Student: The target is phosphatidylcholine transfer protein: MELAAGGFSEEQFWEACAELQQPALAGADWQLLVETSGISIYRLLDKKTGLYEYKVFGVLEDCSPTLLADVYMDSDYRKQWDQYVKELYEQECNGETVVYWEVKYPFPMSNRDYVYLRQRRDLDMEGRKIHVILARSTSMPQLGERSGVIRVKQYKQSLAIESDGKKGSKVFMYYFDNPGGQIPSWLINWAAKNGVPNFLKDMARACQNYLKKT

The starting nanobody, numbered sequentially along its chain, is: QVQLQESGGGLVQPGGSLRLSCAASGFTFSDYLMSWVRQAPGEGREWVSYIDDNGDNTYYADSVKGRFTIARDNVKNTLYLLMDSLKSDDTAVYYCARIKVVFTDGAVIVFDDVWGQGTQVTVSS

Structure prediction before any mutation:
């Protein structure tokens, strides 16, 4: 990965914003995987890995854009509601925020850990307030690999959030994850189809509980 | 009462074959991914094979590829493992297990949430 090592380009933020109005599905073989209950999930085969990239479009009712973005970025709160987080924290490196994330994988899988850059920008596009969070894997020598934990080296995520015109949020999410080890790609695809809607529901619940804390 | 009951283990000579069965009850079998897992004496558990809910997709550990076949019968609620060309290294207790899959923020978590009691396979001359 080239040295956008200093972060993310303005173009990357604008591309994520554009997905909310006009999904960039043309010009590639994006396949609709799920369309139900206001959530659409598309996948695109990455021939290098045999894994898929995913695009998710959805609406989370009753969770405002600012609340959703704040909850998503709150690492301490994430550890309270996501039972699969073993470790999640941030540190500064060369003016960039680096996230360490260790995910619990119950037997028989080894835990995975992630080291990634993450940046949020709140943008105003012609009066539209859009929250964008970008993330991608990076290398940090001081966060070296550990025995018994699989370091994920190919992780990329984008999240764009704006008002749905009511009380909720219109959401675009992109992700790619190569968890390594012996997890077949068809199982990862099954997880996208069946697990992404559940994750969005968990986020919405987390948003409601976050308001009660404040 | 979710239950998984394995059968079909036994003693076999190297190069031999066995068919393991797993009877499932207490849940809608056809809705779930399933796996076979083995544990050799003094060893940790090792995933051997996975199969999806309708049987169209399978996965095998490198150590058993070409020799083992996973299959399921959703009418009889039964999971199978057909083992050919058995080696002494295949000696283990074999468990039938139900797979749970979780997605969180781009990560996919896969694990076995329900286990059978296991059936012993011994490969010895």
């Amino acid at each position: 990965m080239e040295l956008a090592a200093g972060g993310f380009s303005e173009e990357q933020f604008w591309e994520a914003c554009a997905e909310l109005q006009q999904p960039a599905l043309a010009g590639a073989d994006w396949q609709l995987l799920v369309e139900t209950s206001g959530i659409s999930i598309y996948r695109l085969l990455d021939k290098k890995t045999g894994l898929y990239e995913y695009k998710v479009f959805g609406v989370l009712e009753d969770c405002s854009p600012t609340l959703l973005a704040d909850v998503y970025m709150d690492s301490d709160y994430r550890k309270q509601w996501d039972q699969y987080v073993k470790e999640l924290y941030e540190q500064e490196c060369n003016g960039e925020t680096v996230v360490y994330w260790e995910v619990k994988y119950p037997f028989p899988m080894s835990n995975r850990d992630y080291v990634y850059l993450r940046q949020r920008r709140d943008l105003d596009m012609e009066g539209r307030k859009i929250h964008v969070i970008l993330a991608r894997s990076t290398s940090m020598p001081q966060l070296g690999e550990r025995s018994g934990v699989i370091r994920v080296k190919q992780y990329k995520q984008s999240l764009a959030i704006e008002s749905d015109g009511k009380k909720g949020s219109k959401v675009f999410m992109y992700y790619f994850d190569n968890p390594g080890g012996q997890i077949p790609s068809w199982l990862i695809n099954w997880a996208a189809k069946n697990g992404v809607p559940n994750f969005l529901k968990d986020m919405a619940r987390a948003c409601q509980n976050y308001l009660k804390k404040t | 009462q979710v239950q998984l009951q394995e059968s079909g283990g036994g003693l076999v000579q190297p190069g031999g074959s066995l068919r393991l069965s797993c009877a499932a009850s207490g849940f809608t079998f056809s809705d779930y991914l399933m796996s076979w897992v083995r544990q050799a004496p003094g060893e940790g558990r090792e995933w051997v094979s996975y199969i999806d809910d309708n049987g169209d997709n399978t996965y095998y550990a490198d150590s058993v590829k070409g020799r083992f076949t996973i299959a399921r019968d959703n009418v009889k609620n039964t999971l199978y493992l057909l083992m050919d060309s058995l080696k002494s290294d295949d000696t283990a207790v074999y468990y039938c297990a139900r797979i749970k899959v979780v997605f969180t923020d781009g990560a996919v978590i896969v694990f076995d949430d329900v286990w059978g009691q296991g059936t012993q396979v011994t490969v010895s001359s």

Every structure and outcome here comes from a computational prediction, with nothing measured in a lab.

The first mutation is F103W in CDR3, where Phe103 lies against the target's Met173, Tyr175, Gly195, Val196 and Phe199. True or false: the mutant is predicted to bind less tightly than the start.

Tutor: False; it is predicted to bind more tightly and becomes the reference. Trp103 keeps those neighbours and adds a hydrogen bond to target Tyr175. The indole probably suits this pocket by combining a broad hydrophobic face with an NH donor.

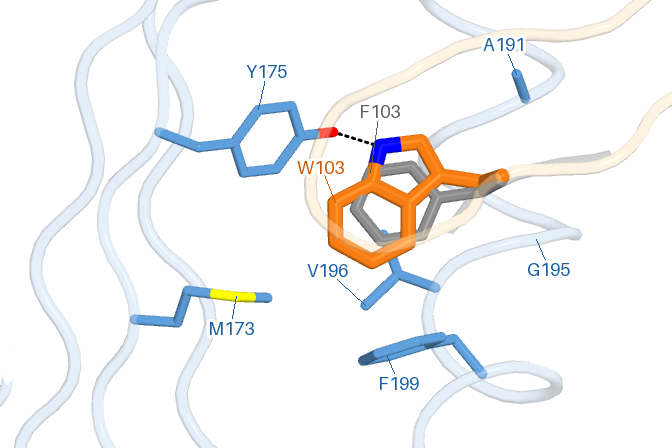
F103W, with the old side chain gray, the new one orange, and target residues including Met173, Tyr175 and Phe199 blue. Throughout, dashed lines are the polar contacts of just the one model drawn; some don't hold up in repeat predictions, and the text doesn't count them.

Student: Next door, Thr104 hydrogen-bonds to target Arg78 and Asp82 and touches Phe199. How does T104W look for binding?

Tutor: Poor; predicted binding deteriorates sharply. Trp104 still bonds to Asp82 and reaches the target's Trp81, Tyr84 and Asp202, but loses the Arg78 bond. The ring may be too bulky for this polar spot.

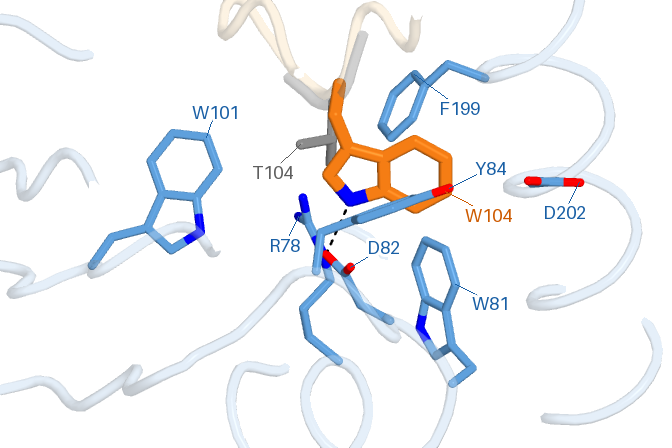
T104W among target residues including Arg78, Trp81, Asp82 and Asp202.

Student: Val102 in CDR3 rests on target Tyr84. Where does V102I land relative to the reference?

Tutor: On par in the prediction. Isoleucine meets the same tyrosine, and its extra carbon finds no new partner.

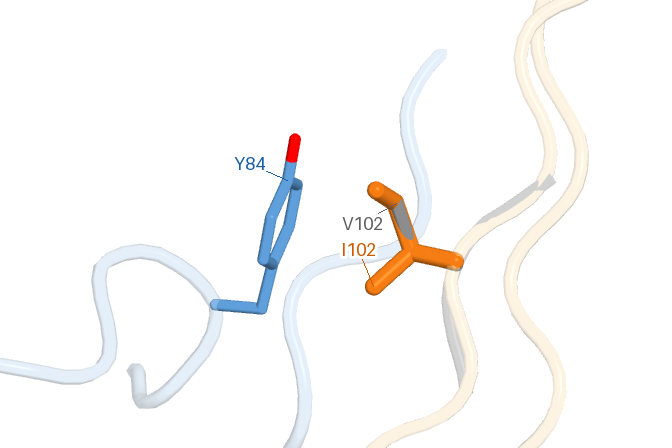
V102I beside target Tyr84.

Student: The binder's Val108 touches target Ala191, and its backbone hydrogen-bonds to target Tyr105. In the model, does V108A tighten or loosen the complex?

Tutor: Neither, so the reference stays. Alanine gives up Ala191 but keeps the backbone bond, which may matter more here than the side chain.

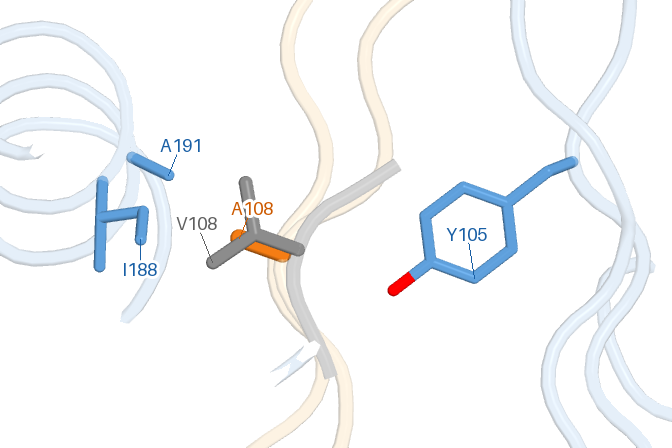
V108A with target Tyr105, Ile188 and Ala191.

Student: Leu33 in CDR1 contacts target Trp186 and Trp190, and Asp52 in CDR2 also meets Trp186. Is the mutant with L33M and D52L a tighter or looser binder?

Tutor: Much looser, as modelled. Met33 adds target Leu187 and Leu52 adds Trp190, while the binder's Tyr50 loses Trp186. The pair may disturb the fit along this target helix, though neither mutation can be blamed alone.

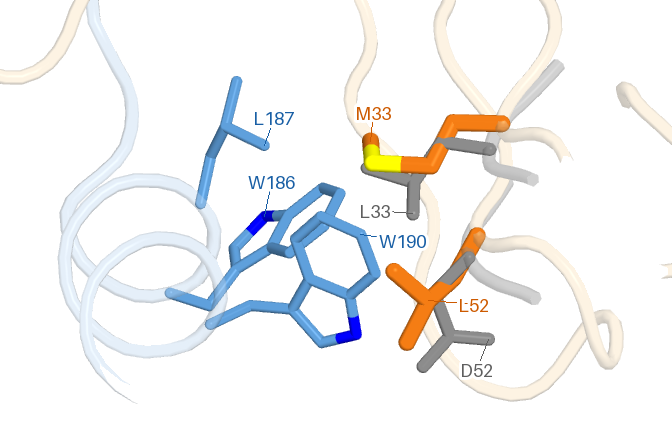
L33M and D52L against target Trp186, Leu187 and Trp190.

Student: Thr58 in CDR2 only grazes target Trp186. Is T58V stronger or weaker than the reference?

Tutor: Neither; expected affinity is about the same. Valine is just as peripheral, which probably explains why the hydroxyl can go.

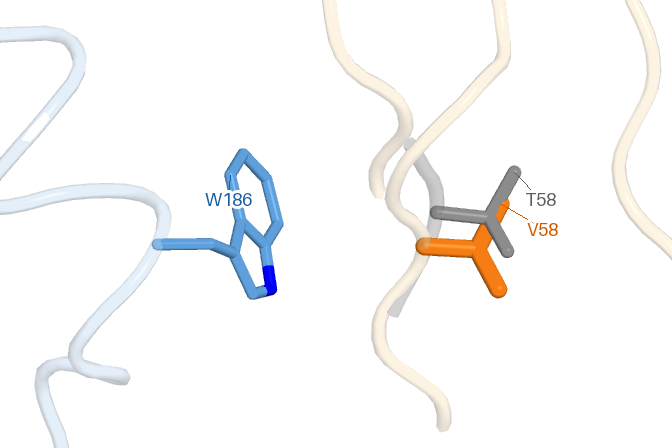
T58V near target Trp186.

Student: Val101 in CDR3 sits against target Trp190 and Ala191. True or false: V101E lowers predicted affinity.

Tutor: False; it is roughly equal. Glutamate keeps both contacts and hydrogen-bonds to the target's Trp190 and Asn194. Those bonds may merely repay the cost of drawing a charge out of water.

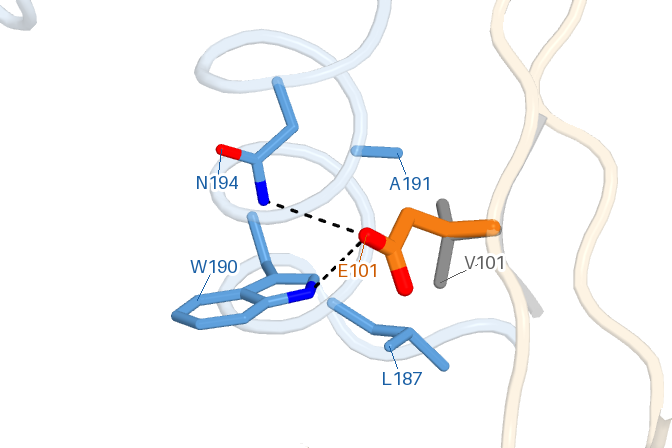
V101E with target Leu187, Trp190, Ala191 and Asn194.

Student: The binder's Thr58 skims target Trp186, while its Trp103 fills the pocket around target Tyr175. How does T58Y with W103V look?

Tutor: Poor; computed binding weakens. Tyr58 stays marginal, and the new valine reaches only target Ala191 and Gly195, losing the aromatic neighbours and the hydrogen bond. An underfilled pocket is the likelier cause, although the mutations come together.

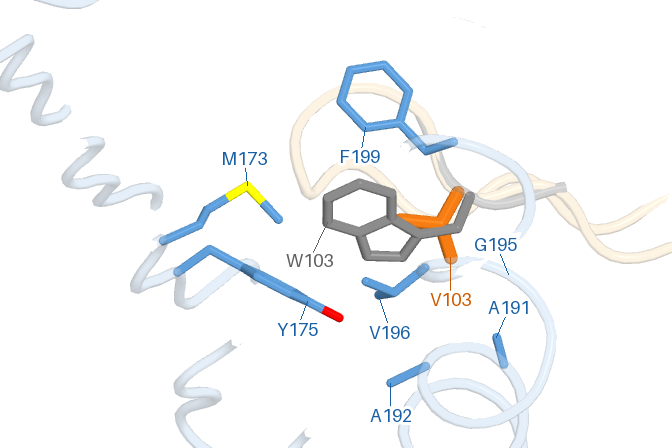
W103V amid target residues including Tyr175, Ala191, Gly195 and Phe199.

Student: Asn57 in CDR2 touches target Trp186, and Ala107 in CDR3 nestles against target Trp101, Val103 and Tyr114. Where does N57Y with A107F land?

Tutor: Below the reference in predicted binding. Tyr57 keeps Trp186. The new phenylalanine adds target Tyr155, but the binder's Asp105 loses contact with Trp101. Crowding around CDR3 is plausible, but this pair alone cannot establish it.

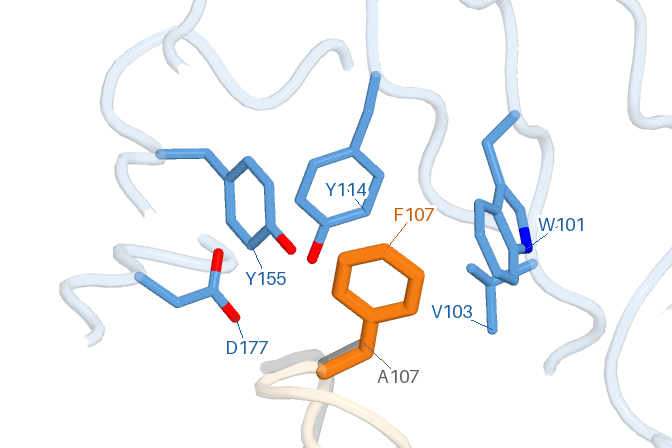
A107F with target residues including Trp101, Val103, Tyr114 and Tyr155.

Student: Asp53 in CDR2 hydrogen-bonds to target Trp190, and Phe111 in CDR3 leans on target Tyr84 and Pro106. Do D53N and F111P together tighten or loosen the modelled complex?

Tutor: They loosen it. Asn53 touches Trp190 without the hydrogen bond, and Pro111 keeps only Tyr84. Either loss could matter, as could proline's restriction of the loop backbone.

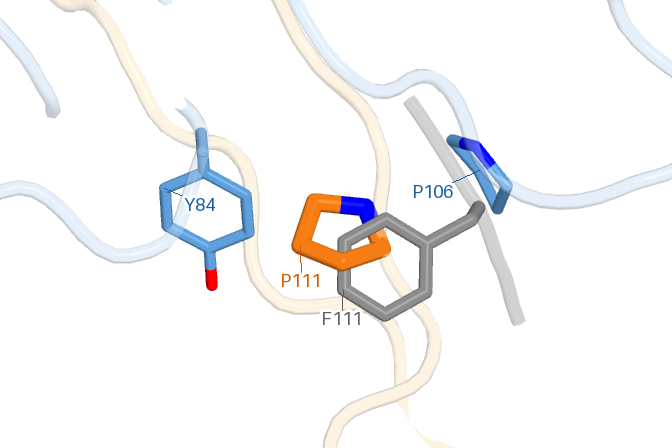
F111P beside target Tyr84 and Pro106.

Student: Back to the binder's Leu33, against target Trp186 and Trp190. Is L33W a tighter or looser binder?

Tutor: Far looser, by prediction. Trp33 adds target Leu187, but the binder's Asp52 and Asn57 both lose Trp186. As in the mutant containing Met33, reaching further seems to upset how neighbouring residues meet the helix.

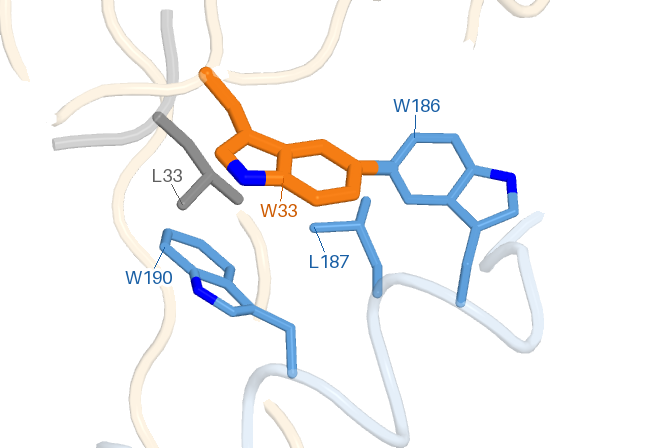
L33W against target Trp186, Leu187 and Trp190.

Student: F111S removes the binder ring that contacts target Tyr84 and Pro106. Is this mutant stronger or weaker?

Tutor: Neither, in the model. Serine keeps Pro106 and lets go of Tyr84, so the ring appears dispensable. That suggests the earlier pair suffers from proline itself or from D53N.

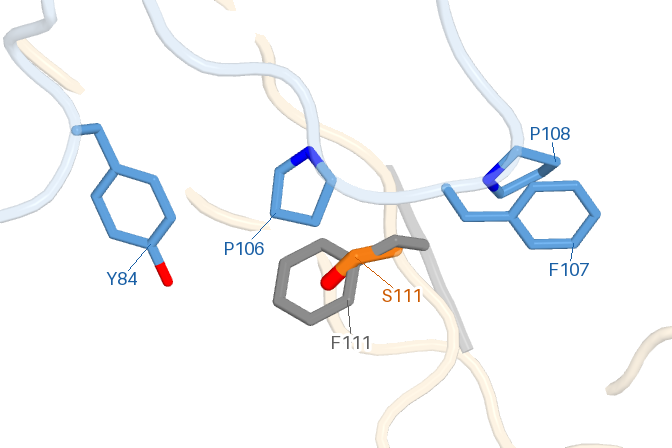
F111S with target Tyr84, Pro106, Phe107 and Pro108.

Student: The binder's Asp52 lies against target Trp186. True or false: D52V alone is predicted to bind less tightly than the reference.

Tutor: True. Valine still touches Trp186, and the contacts offer no clear explanation. Both mutants with a hydrophobic residue here fare worse, so aspartate's polarity may help CDR2 hold its shape.

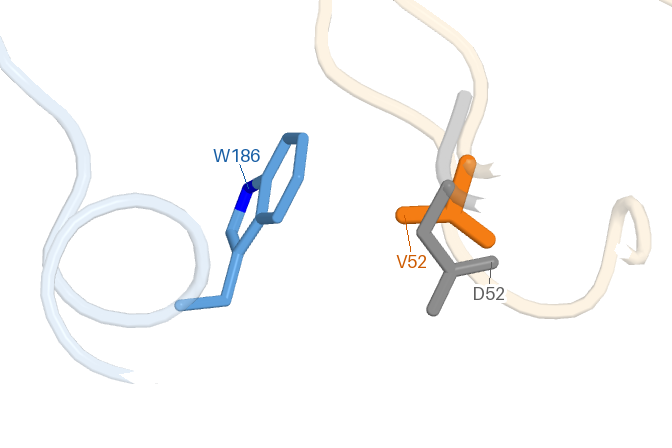
D52V beside target Trp186.

Student: The binder's Asn57 meets target Trp186, and its Phe111 meets target Tyr84 and Pro106. How does N57Y with F111Y look?

Tutor: Unremarkable, with predicted binding unchanged. Both tyrosines keep those contacts, and Tyr111 adds a hydrogen bond to Tyr84. Since N57Y is tolerated here, A107F becomes the stronger suspect in the earlier pairing.

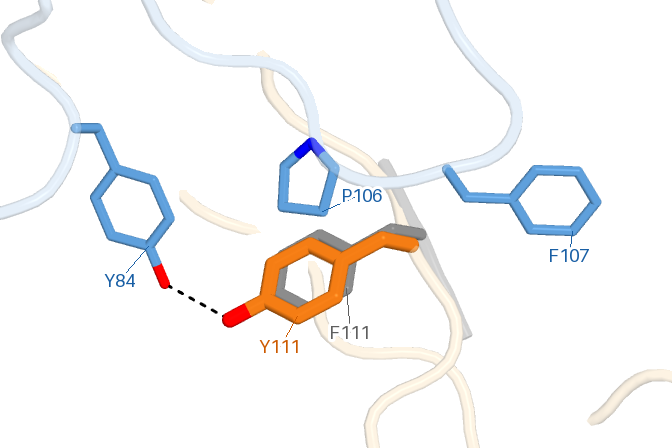
F111Y with target Tyr84, Pro106 and Phe107.

Student: V102L changes the binder's valine on target Tyr84 again. Where does it land?

Tutor: Level with the reference in computed binding. Leucine, like isoleucine, touches only Tyr84, so these aliphatic side chains seem interchangeable here.

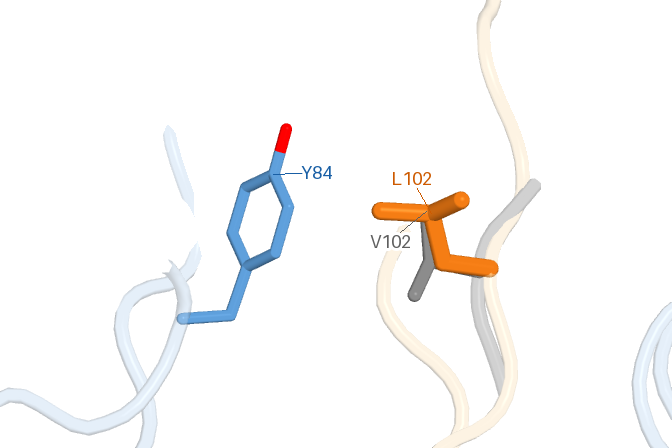
V102L beside target Tyr84.

Student: The binder's Thr104 bonds to target Arg78 and Asp82, and its Phe111 rests on target Tyr84 and Pro106. Do T104N and F111T tighten or loosen the complex?

Tutor: Neither; modelled binding holds steady. Asn104 preserves both hydrogen bonds and the contact with target Phe199, while Thr111 keeps only Pro106. Unlike tryptophan, a compact polar residue can apparently do threonine's job at 104.

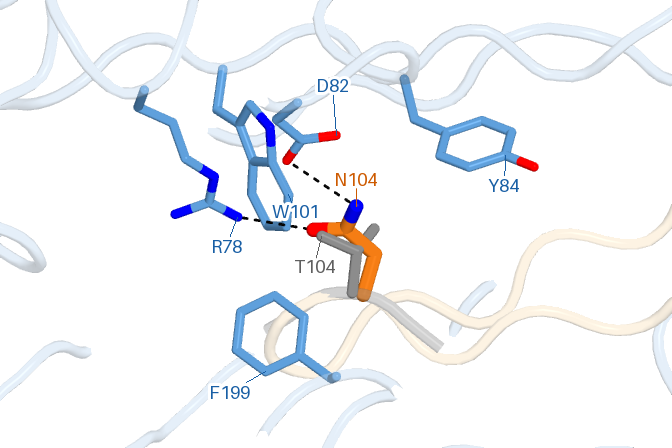
T104N among target residues including Arg78, Asp82 and Phe199.

Student: In CDR3, Val108 contacts target Tyr105 and Ala191, and Val110 touches target Leu187. Is V108A with V110I tighter or looser?

Tutor: Tighter in the prediction, and both mutations join F103W in the reference. Ala108 retains the backbone bond, while Ile110 holds Leu187 and picks up Ala191, which residue 108 releases. V108A alone is neutral, so the gain probably comes from the longer isoleucine, perhaps using room that alanine frees.

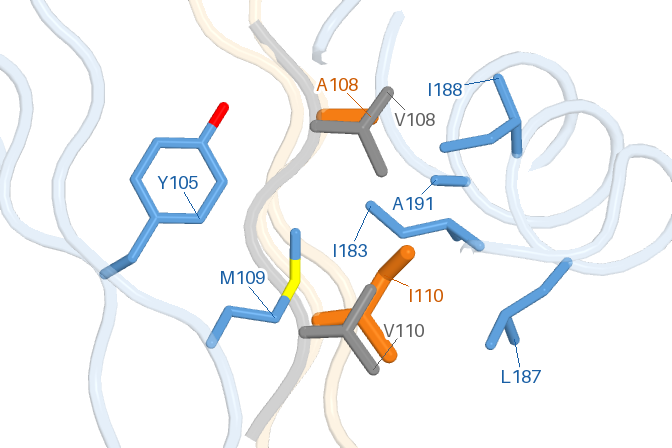
V110I and V108A with target residues including Tyr105, Ile183, Leu187 and Ala191.

Student: Asp112 in CDR3 hardly reaches the target's Phe107 and Pro108. Is D112F stronger or weaker than this new reference?

Tutor: Stronger, as computed, so it is kept. Phe112 settles against Pro108, and the binder's Trp47 and Tyr59 now pack against target Gln182, although Tyr59 loses a hydrogen bond there. An aromatic ring probably suits this nonpolar target loop better than a carboxylate does.

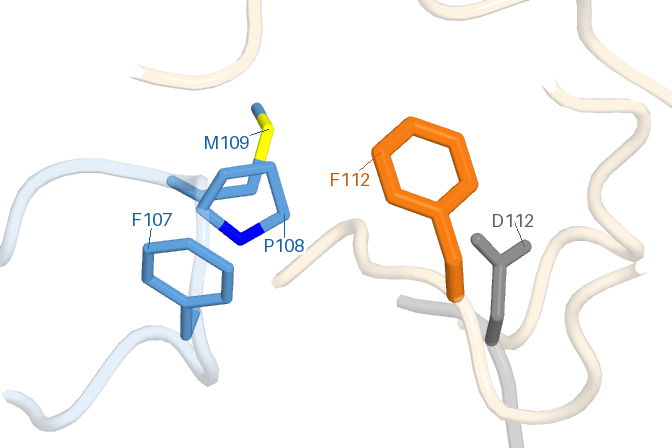
D112F beside target Phe107, Pro108 and Met109.

Student: Which design is best overall?

Tutor: The one carrying F103W, V108A, V110I and D112F. It is predicted to bind far better than the start, with a confidently modelled interface: QVQLQESGGGLVQPGGSLRLSCAASGFTFSDYLMSWVRQAPGEGREWVSYIDDNGDNTYYADSVKGRFTIARDNVKNTLYLLMDSLKSDDTAVYYCARIKVVWTDGAAIIFFDVWGQGTQVTVSS

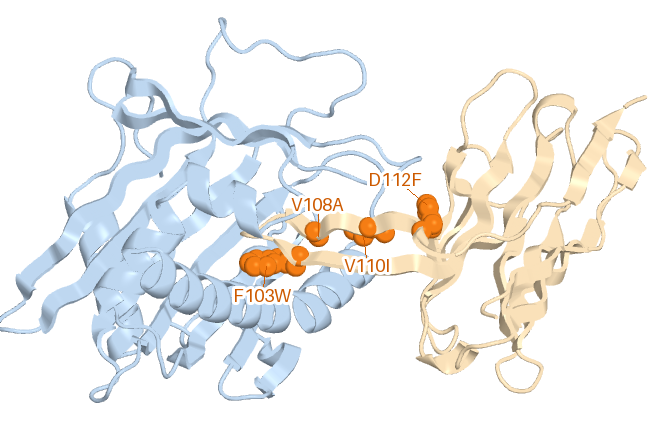
The final complex, with the target pale blue, the binder pale orange, and side chains that differ from the start as orange spheres.

Student: So what does this target want from a binder?

Tutor: The predictions favor a CDR3 that combines hydrophobic filling with polar anchoring. Tryptophan suits binder position 103, in the pocket by target Tyr175 and Phe199. Isoleucine at 110, alongside alanine at 108, finishes against target Ile183 and Leu187, and phenylalanine at 112 covers target Pro108.

Binder position 104 appears to need a small polar side chain that bonds to target Arg78 and Asp82. The binder's Asp105 forms a salt bridge with Arg78 and hydrogen bonds to target Tyr72 and Gln157, while its Ile109 lies against target Tyr84, Val103 and Tyr105, though no mutant tests either. Binder positions 58, 101, 102 and 111 accept some substitutions without gain.

Against the target's Trp186 and Trp190, the predictions favor keeping the binder's Leu33 and Asp52. They argue against tryptophan at 33 or 104 and a hydrophobic residue at 52. Less certainly, since the evidence comes from paired mutations, they also argue against shrinking binder residue 103, enlarging 107, or combining asparagine at 53 with proline at 111.